# Editing a nanobody against a PepSY domain-containing protein

The target was a PepSY domain-containing protein, or possibly one domain of it.

Target sequence: MSYVDPDYKTKKAFKEAVTAGIEHRTYSYAGVFPTKQDGHDVIEGPHYPKAHAWYAEVEVSDGVVIKVVA

Starting nanobody: QVQLVESGGGSVQAGGSLRLSCAASGYTSKYHLIAWFRQAPGKGDERVAVISLRSGLTNYADSVKGRFTISQDNAKNTVYLQMNSLKPEDTALYYCASMELSYDEDDEWNWGQGTQVTVSS

The predicted pose of the binder on its target:
Amino acid sequence: MSYVDPDYKTKKAFKEAVTAGIEHRTYSYAGVFPTKQDGHDVIEGPHYPKAHAWYAEVEVSDGVVIKVVA
Amino acid sequence: QVQLVESGGGSVQAGGSLRLSCAASGYTSKYHLIAWFRQAPGKGDERVAVISLRSGLTNYADSVKGRFTISQDNAKNTVYLQMNSLKPEDTALYYCASMELSYDEDDEWNWGQGTQVTVSS
Repeated sequence: MSYVDPDYKTKKAFKEAVTAGIEHRTYSYAGVFPTKQDGHDVIEGPHYPKAHAWYAEVEVSDGVVIKVVA
Repeated sequence: QVQLVESGGGSVQAGGSLRLSCAASGYTSKYHLIAWFRQAPGKGDERVAVISLRSGLTNYADSVKGRFTISQDNAKNTVYLQMNSLKPEDTALYYCASMELSYDEDDEWNWGQGTQVTVSS
């Protein structure tokens, strides 16, 4: 599971941003190592200030969210 | 309605192991999360571990990483929390929760009743 940059307080804001074509790079808790680069991932949000208020099932290509599926 | 039944709690000495079970039924979507939370007296809830039933992806709280393992048995619709190297600080009410993910609606945790884990030094 991964965070995204930019970060969002709500799932709705994340979904709207993906639909609007904003690029979302996935990253790990430490932010040091790459997350899953291709295929299914789960986004946990937000990272800050109160973590893990929402979740989204996504598709990732080259470390970037390309689609929210749920 | 999603129904959750926890089991496997109890008392154990420090350094011991327990396995918690969360039997889950009533899902209507293929996109489900199961999580284990814990609440110690006088503290807020901590999400201990989470698993995506669709993808098998997991994550853990830093306090339990390397000691606890979340897993699923799809044939039994059951999620497990294997707790190894238990410490007195792990003493809490452990409860599972489910979240049906939806593109169109807000997602909410559906909570189980909880099972007590007590770790003695």

Numbering runs sequentially along each chain, without an antibody scheme. All structures and outcomes here are computed predictions, unsupported by any affinity measurement.

The target's site centred on strands bearing Val42, Glu44, Tyr55, Glu57 and Ala70, and included Met1 and the helical Lys11 and Lys15. The nanobody met it with all three binding loops, CDR1, CDR2 and CDR3, while its framework Arg47 formed a salt bridge with target Glu44. Each design was made from, and compared with, the best so far, called the parent. All edited residues belong to the binder.

## Design 1: phenylalanine in place of Tyr31, isoleucine in place of Arg54, valine in place of Ser102

Tyr31 in CDR1 lay against target Glu57, Val69 and Ala70. Arg54 in CDR2 grazed that glutamate, and the backbone of Ser102 in CDR3 hydrogen-bonded to target Lys11. The design underperformed badly in silico and could not be placed reliably. Removing polar groups near the glutamate may have contributed.

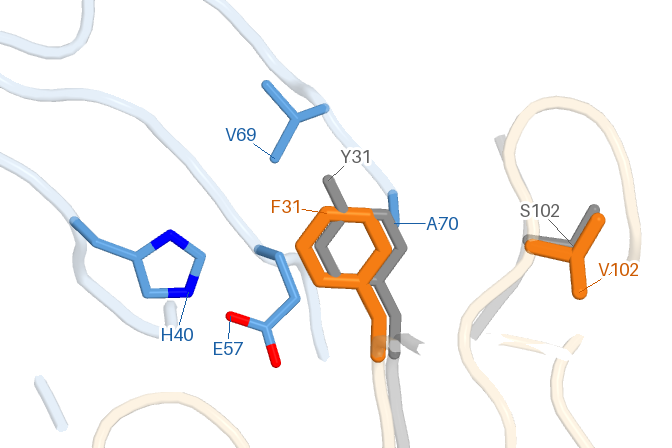
Phe31 and Val102 with target Glu57, Val69 and Ala70; old side chains are gray, new ones orange and target residues blue. In every panel, a dashed line is a polar contact in that particular model; the text counts only contacts that most of the models share.

## Design 2: valine in place of Asn59 and Leu101, asparagine in place of Tyr103

Asn59 in CDR2 hydrogen-bonded to target Glu44. In CDR3, Leu101 covered target Tyr55, Ala56, Glu57 and Ala70, while Tyr103 leaned on target Lys15 and Val68. The edits were predicted to destabilize the complex greatly. No dependable arrangement emerged, perhaps because smaller CDR3 side chains buried less surface.

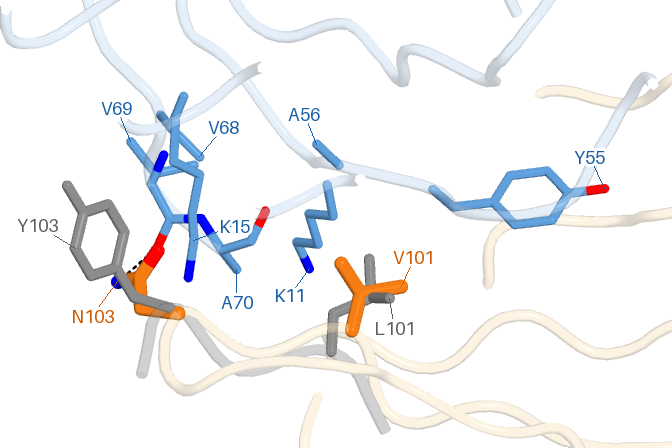
Val101 and Asn103 with target Lys15, Tyr55 and Val68.

## Design 3: asparagine in place of Tyr31, leucine in place of Asp107

Tyr31 rested on the target's C-terminal residues, and Asp107 in CDR3 formed a salt bridge with target Lys11. In silico, this pair fell far below the parent, leaving the binding geometry uncertain. The ring and the charge pair were possibly lost without compensating contacts.

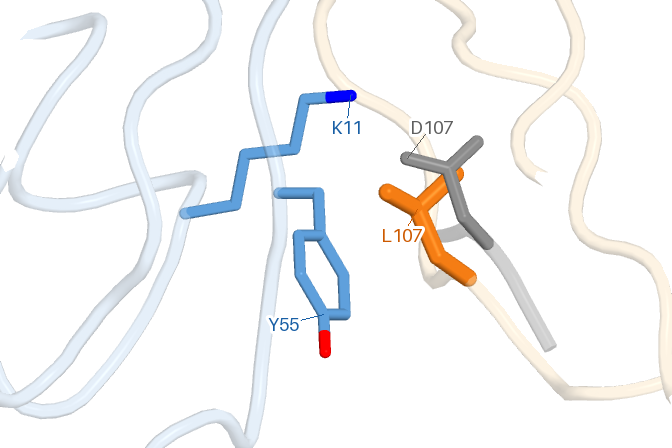
Leu107, overlaid on the parent's pose, with target Lys11 and Tyr55.

## Design 4: phenylalanine in place of Leu33, arginine in place of Met99

Leu33 in CDR1 and Met99 in CDR3 both pressed against target Tyr55. Severe destabilization was predicted, with no trustworthy pose. A bulky ring and a charge may fit poorly around a tyrosine already surrounded by nonpolar groups.

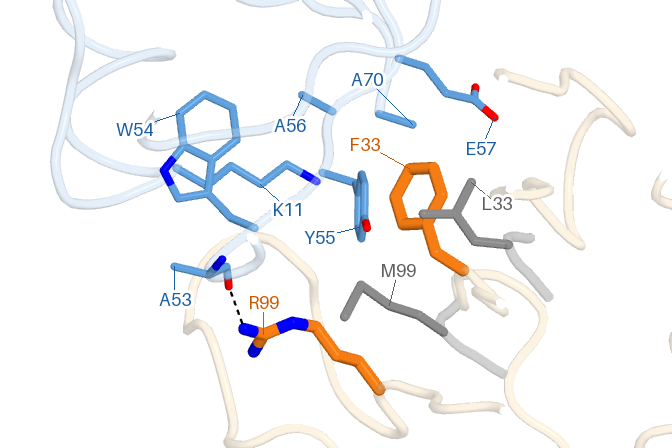
Phe33 and Arg99 with target Trp54, Tyr55 and Ala56.

## Design 5: methionine in place of Val50, arginine in place of Leu101, glutamine in place of Asp107

Val50 in CDR2 touched target Met1, Leu101 sat on the strands, and Asp107 paired with target Lys11. This design greatly underperformed in silico. Its contacts were unresolved, but burying a charge at position 101 was one plausible cost.

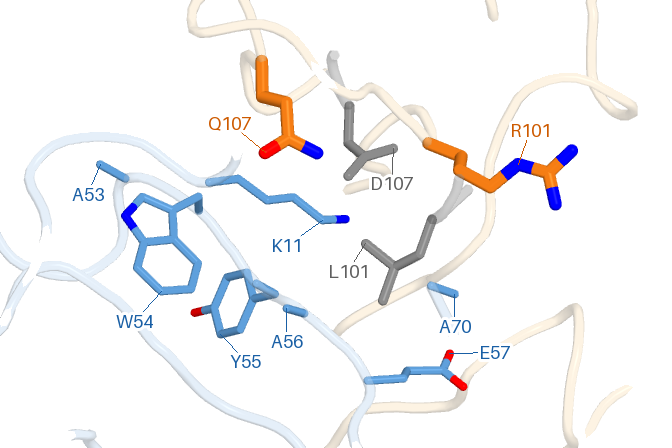
Arg101 and Gln107 with target Lys11, Tyr55 and Glu57.

## Design 6: asparagine in place of Tyr31, leucine in place of Ser102

Tyr31 covered target Val69 and Ala70, whereas Ser102 reached target Lys11 through its backbone. The complex was predicted to be much less stable, and no orientation was convincing. Asparagine probably could not reproduce the broad packing of a ring, although leucine may share the blame.

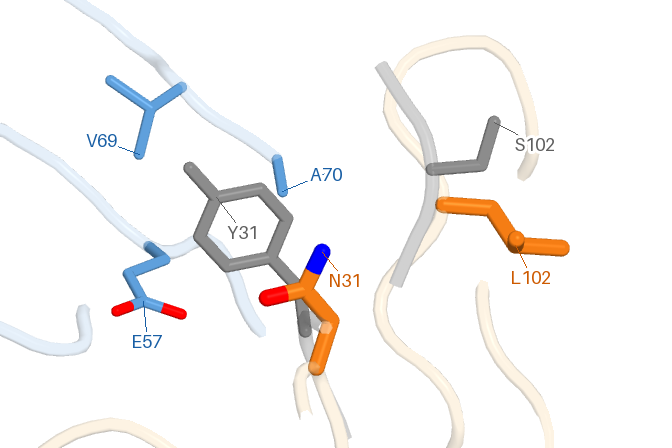
Asn31 and Leu102 with target Glu57, Val69 and Ala70.

## Design 7: arginine in place of Ser102 and Tyr103, asparagine in place of Asp104

The backbones of Ser102 and Tyr103 bonded to target Lys11 and Lys15, respectively, and Asp104 brushed the latter. The design underperformed in silico and lacked a reliable placement. Making this CDR3 stretch more positive may have repelled the lysines.

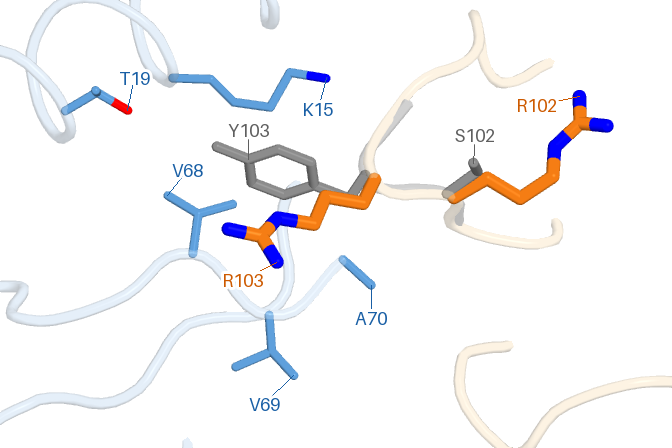
Arg102 and Arg103 with target Lys15, Thr19 and Val68.

## Design 8: leucine in place of Val50, isoleucine in place of Leu101

Val50 met target Met1, and Leu101 lay against target Tyr55 and its neighbours. The edits were predicted to destabilize the complex sharply, and the pose became uncertain. Since both kept their nonpolar character, size or branching probably mattered at one position or both.

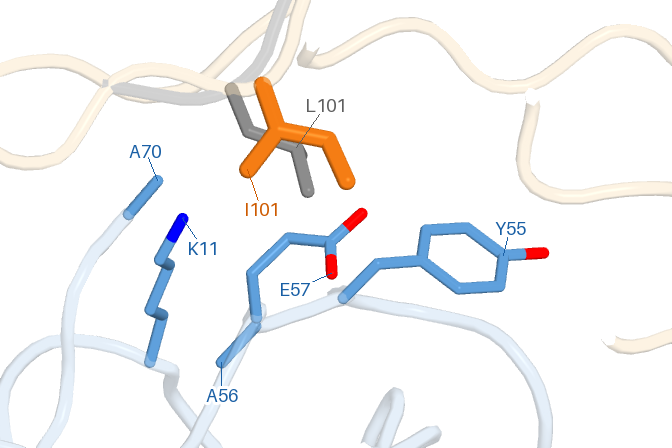
Ile101 with target Tyr55, Ala56, Glu57 and Ala70.

## Design 9: methionine in place of Ile51, lysine in place of Thr58 and Leu101

Ile51 and Thr58 in CDR2 only skimmed target Met1, while Leu101 nestled beside target Ala56. The result underperformed by a wide margin in silico. No contacts could be assigned, but lysine at 101 may have paid heavily for shedding water.

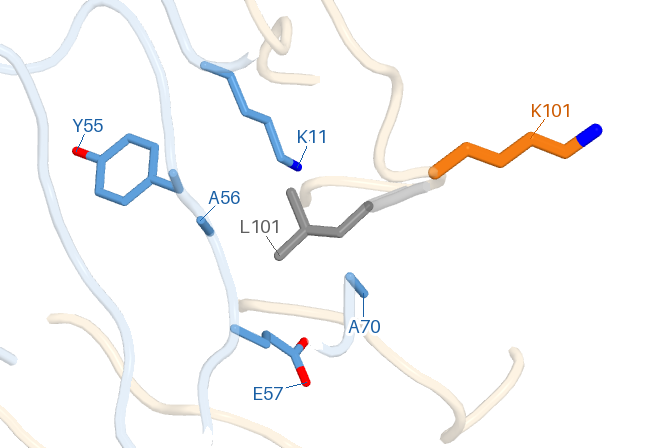
Lys101 with target Lys11, Tyr55 and Ala56.

## Design 10: phenylalanine in place of Tyr31, proline in place of Leu33, isoleucine in place of Val50

Tyr31, Leu33 and Val50 contacted target Glu57, Tyr55 and Met1, respectively. A large loss of stability was predicted, without a settled pose. Proline removes a backbone hydrogen-bond donor and may have distorted CDR1, though its effect was not isolated.

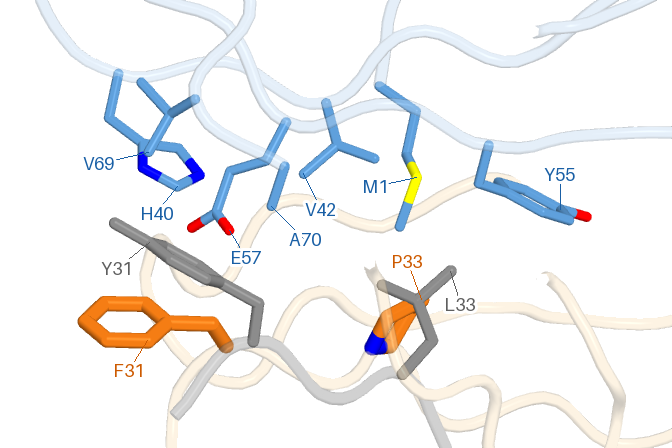
Phe31 and Pro33 with target Val42, Tyr55 and Glu57.

## Design 11: tyrosine in place of Ser55, valine in place of Leu101, alanine in place of Ser102

Ser55 in CDR2 scarcely reached target His40 and Val42, Leu101 covered target Tyr55, and Ser102 bonded to target Lys11. In silico, the combination underperformed the parent. Its placement was doubtful, and valine may have been too short to reproduce leucine's packing.

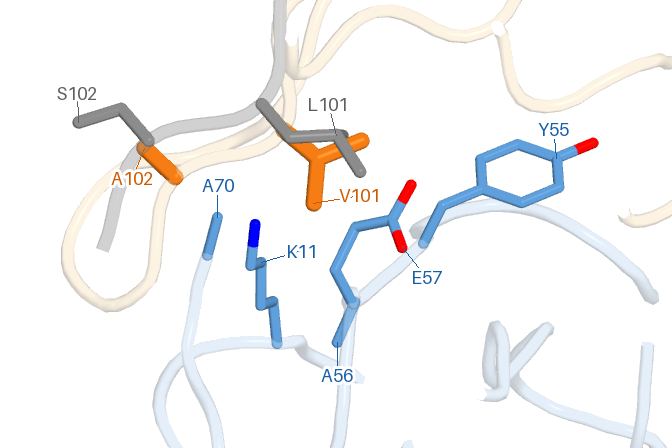
Val101 and Ala102, overlaid on the parent's pose, with target Lys11 and Tyr55.

## Design 12: aspartate in place of Tyr31, arginine in place of Tyr103

Tyr31 lay beside target Glu57, and Tyr103 beside target Lys15. The edits were predicted to destabilize the complex strongly, and no clear binding mode remained. Each exchanged a ring for a charge matching its target neighbour, suggesting repulsion as well as lost packing.

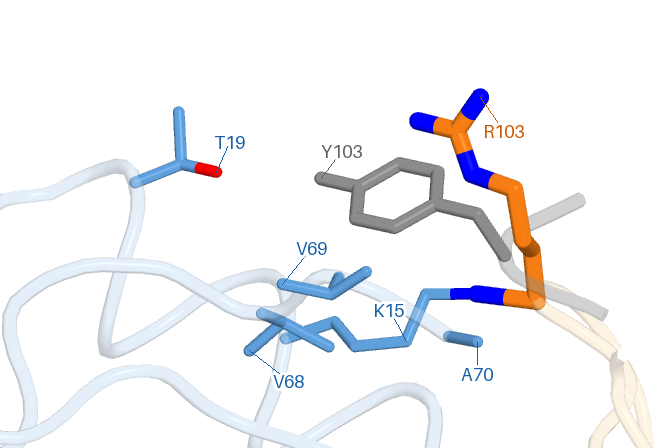
Arg103 with target Lys15, Thr19 and Val68.

## Design 13: leucine in place of Ser55, valine in place of Leu57

In CDR2, Ser55 made glancing contact with target His40 and Val42, and Leu57 rested on target Asp41. This design outperformed the starting nanobody in silico and became the parent.

Leu55 now lay against target His40, Asp41 and Glu57, and Val57 against target Met1 and Val42. Binder Thr58 gained a backbone-to-backbone hydrogen bond with target Met1, and binder Asn59 added packing against target Glu44. A closer overall fit apparently outweighed the lost hydrogen bond between binder Ser52 and target Glu57.

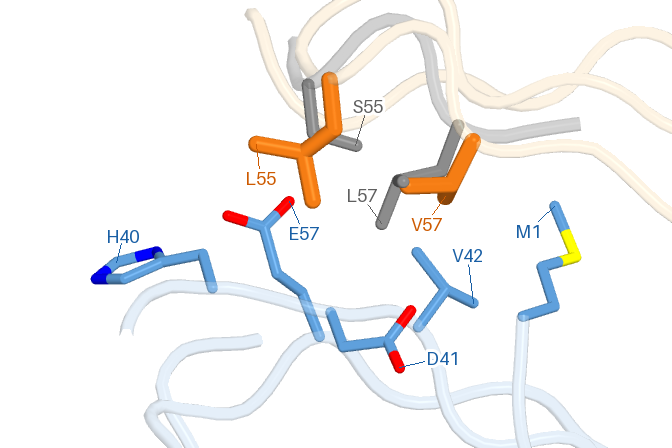
Leu55 and Val57 with target Met1, His40, Asp41 and Val42.

## Design 14: valine in place of Tyr31 and Leu33

In the new parent, Tyr31 retained its contacts and Leu33 touched target Val42 and Tyr55. The pair was predicted to destabilize the complex. Neither valine kept a consistent contact, suggesting that CDR1 needed longer side chains to reach the strands.

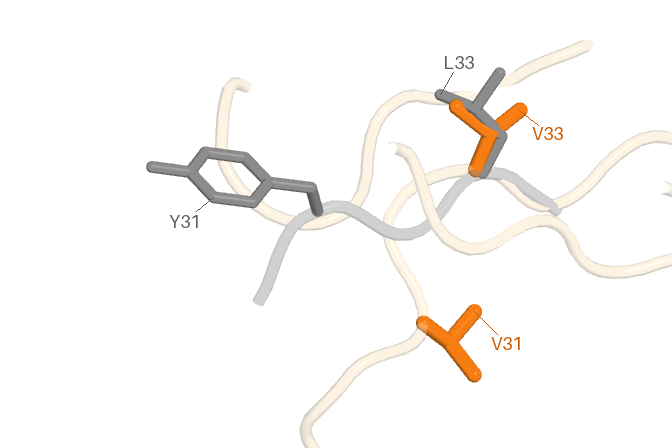
Val31 and Val33, with the parent overlaid on the new pose and no target residue near enough to draw.

## Design 15: histidine in place of Tyr31, methionine in place of Ser52, isoleucine in place of Val57

Tyr31 spanned target Glu57, Val69 and Ala70. In CDR2, Val57 sat against target Met1 and Val42, which Ser52 only grazed. The design underperformed in silico.

His31 hydrogen-bonded to target Glu57 but no longer covered Val69, Met52 reached target Val42, and Ile57 met target Met1 and Asp41. Binder Leu33, Arg54 and Leu55 lost contacts with target Val42, His40 and Asp41, respectively, so the added CDR2 bulk may have displaced useful neighbours.

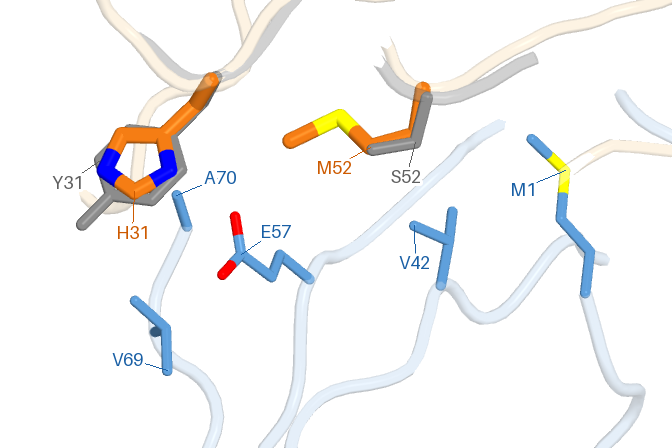
His31 and Met52 with target Val42, Glu57 and Ala70.

## Design 16: isoleucine in place of Val57, glutamate in place of Tyr103

Val57 touched target Met1 and Val42, and Tyr103 lay along target Lys15 and Val68. The parent far outperformed this design in silico. Glu103 kept the backbone bond to target Lys15 but none of the packing. Ile57 touched only target Met1, whose bond to binder Thr58 disappeared. Both loops seem to have fitted less closely.

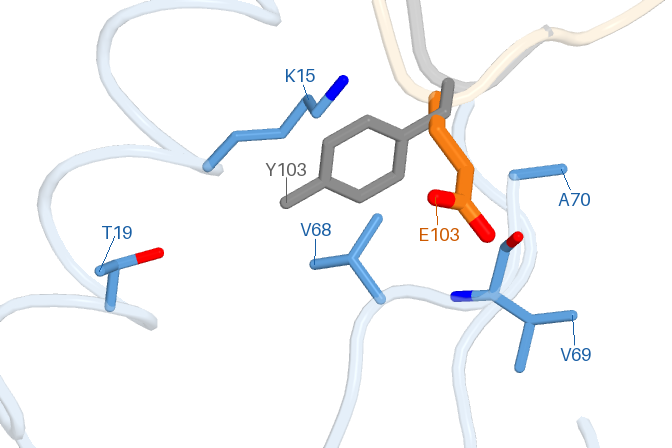
Glu103 with target Lys15 and Val68.

## Design 17: serine in place of Asn59, arginine in place of Glu105

Asn59 touched and hydrogen-bonded to target Glu44, while Glu105 in CDR3 had no lasting contact. The edits were predicted to stabilize the complex, and both were carried forward.

Ser59 kept the hydrogen bond and touched target Met1, and binder Asp107 added packing against target Lys11. Serine may have fitted better, although Arg105, which made no persistent contact, could have acted indirectly.

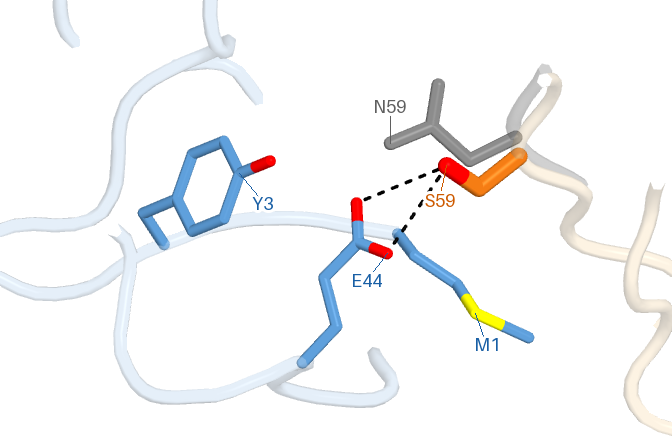
Ser59 with target Met1, Tyr3 and Glu44.

## Design 18: glycine in place of Leu55, isoleucine in place of Thr58, proline in place of Ser102

Leu55 covered target His40, Asp41 and Glu57. The backbones of Thr58 and Ser102 bonded to target Met1 and Lys11, respectively. The design underperformed severely in silico, with no credible pose. Glycine removed a packing side chain, and both it and proline may have altered loop shape.

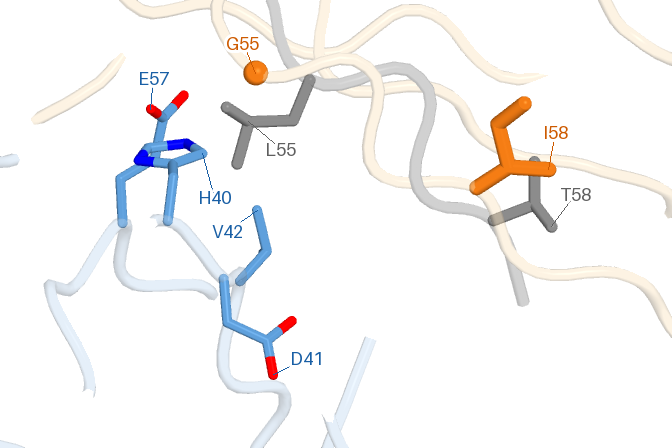
Gly55 and Ile58 with target His40, Asp41 and Glu57.

## Design 19: leucine in place of His32, aspartate in place of Glu100, arginine in place of Asp107

His32 in CDR1 and Glu100 in CDR3 had no regular target partner, while Asp107 formed its salt bridge with target Lys11. The design outperformed the parent in silico and replaced it.

Arg107 hydrogen-bonded to the backbone of target Lys50 and lay against target Ala53, pairing backbones with it. Target Lys11 now met binder Asp104 and the backbones of Leu101 and Tyr103. The earlier backbone bonds of binder Ser102 and Tyr103 were lost, as was binder Leu33's contact with target Val42. CDR3 had apparently found a better arrangement, which Leu32 and Asp100 may have assisted without steadily touching the target.

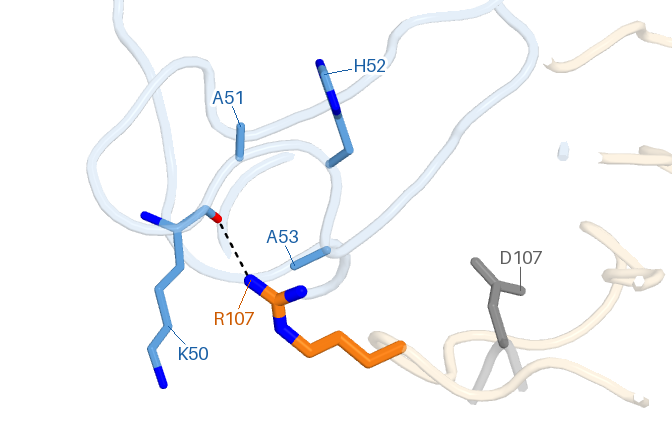
Arg107 with target Lys50, His52 and Ala53, the parent overlaid on the new pose.

## The resulting nanobody

Design 19 was the best overall and far outperformed the start in silico. It carried Leu55 and Val57, then Ser59 and Arg105, and finally Leu32, Asp100 and Arg107.

Final sequence: QVQLVESGGGSVQAGGSLRLSCAASGYTSKYLLIAWFRQAPGKGDERVAVISLRLGVTSYADSVKGRFTISQDNAKNTVYLQMNSLKPEDTALYYCASMDLSYDRDREWNWGQGTQVTVSS

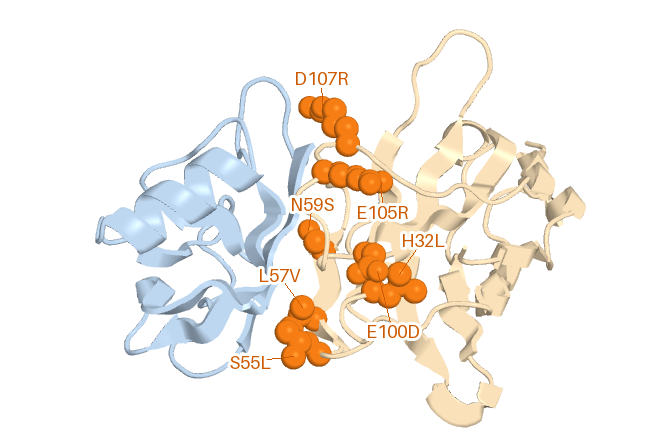
The final complex, with the target pale blue, the binder pale orange and side chains that differ from the start as orange spheres.

## What this target wants from a binder

The predictions favor closely fitted packing on the strands: binder Leu33, Met99, Leu101 and Trp109 around target Tyr55, and binder Tyr31 over target Glu57, Val69 and Ala70. In CDR2 they favor nonpolar Val50, Leu55 and Val57, with the Thr58 backbone bonded to target Met1.

Polar partners complete the modelled interface. Binder Arg47 and Ser59 meet target Glu44, binder Arg54 meets target His40 and Glu57, and binder Asp104 forms salt bridges with target Lys11 and Lys15. With those lysines engaged, binder position 107 need not be acidic, and an arginine there can reach the backbone of target Lys50.

Because edits always came in groups, single-position lessons remain inferences. Still, every design that replaced binder Tyr31, Leu33, Val50, Leu101, Ser102 or Tyr103 underperformed in silico, even with similar side chains. The predictions also argue against charges within the nonpolar patch, like charges facing each other, and prolines at the loop positions tried.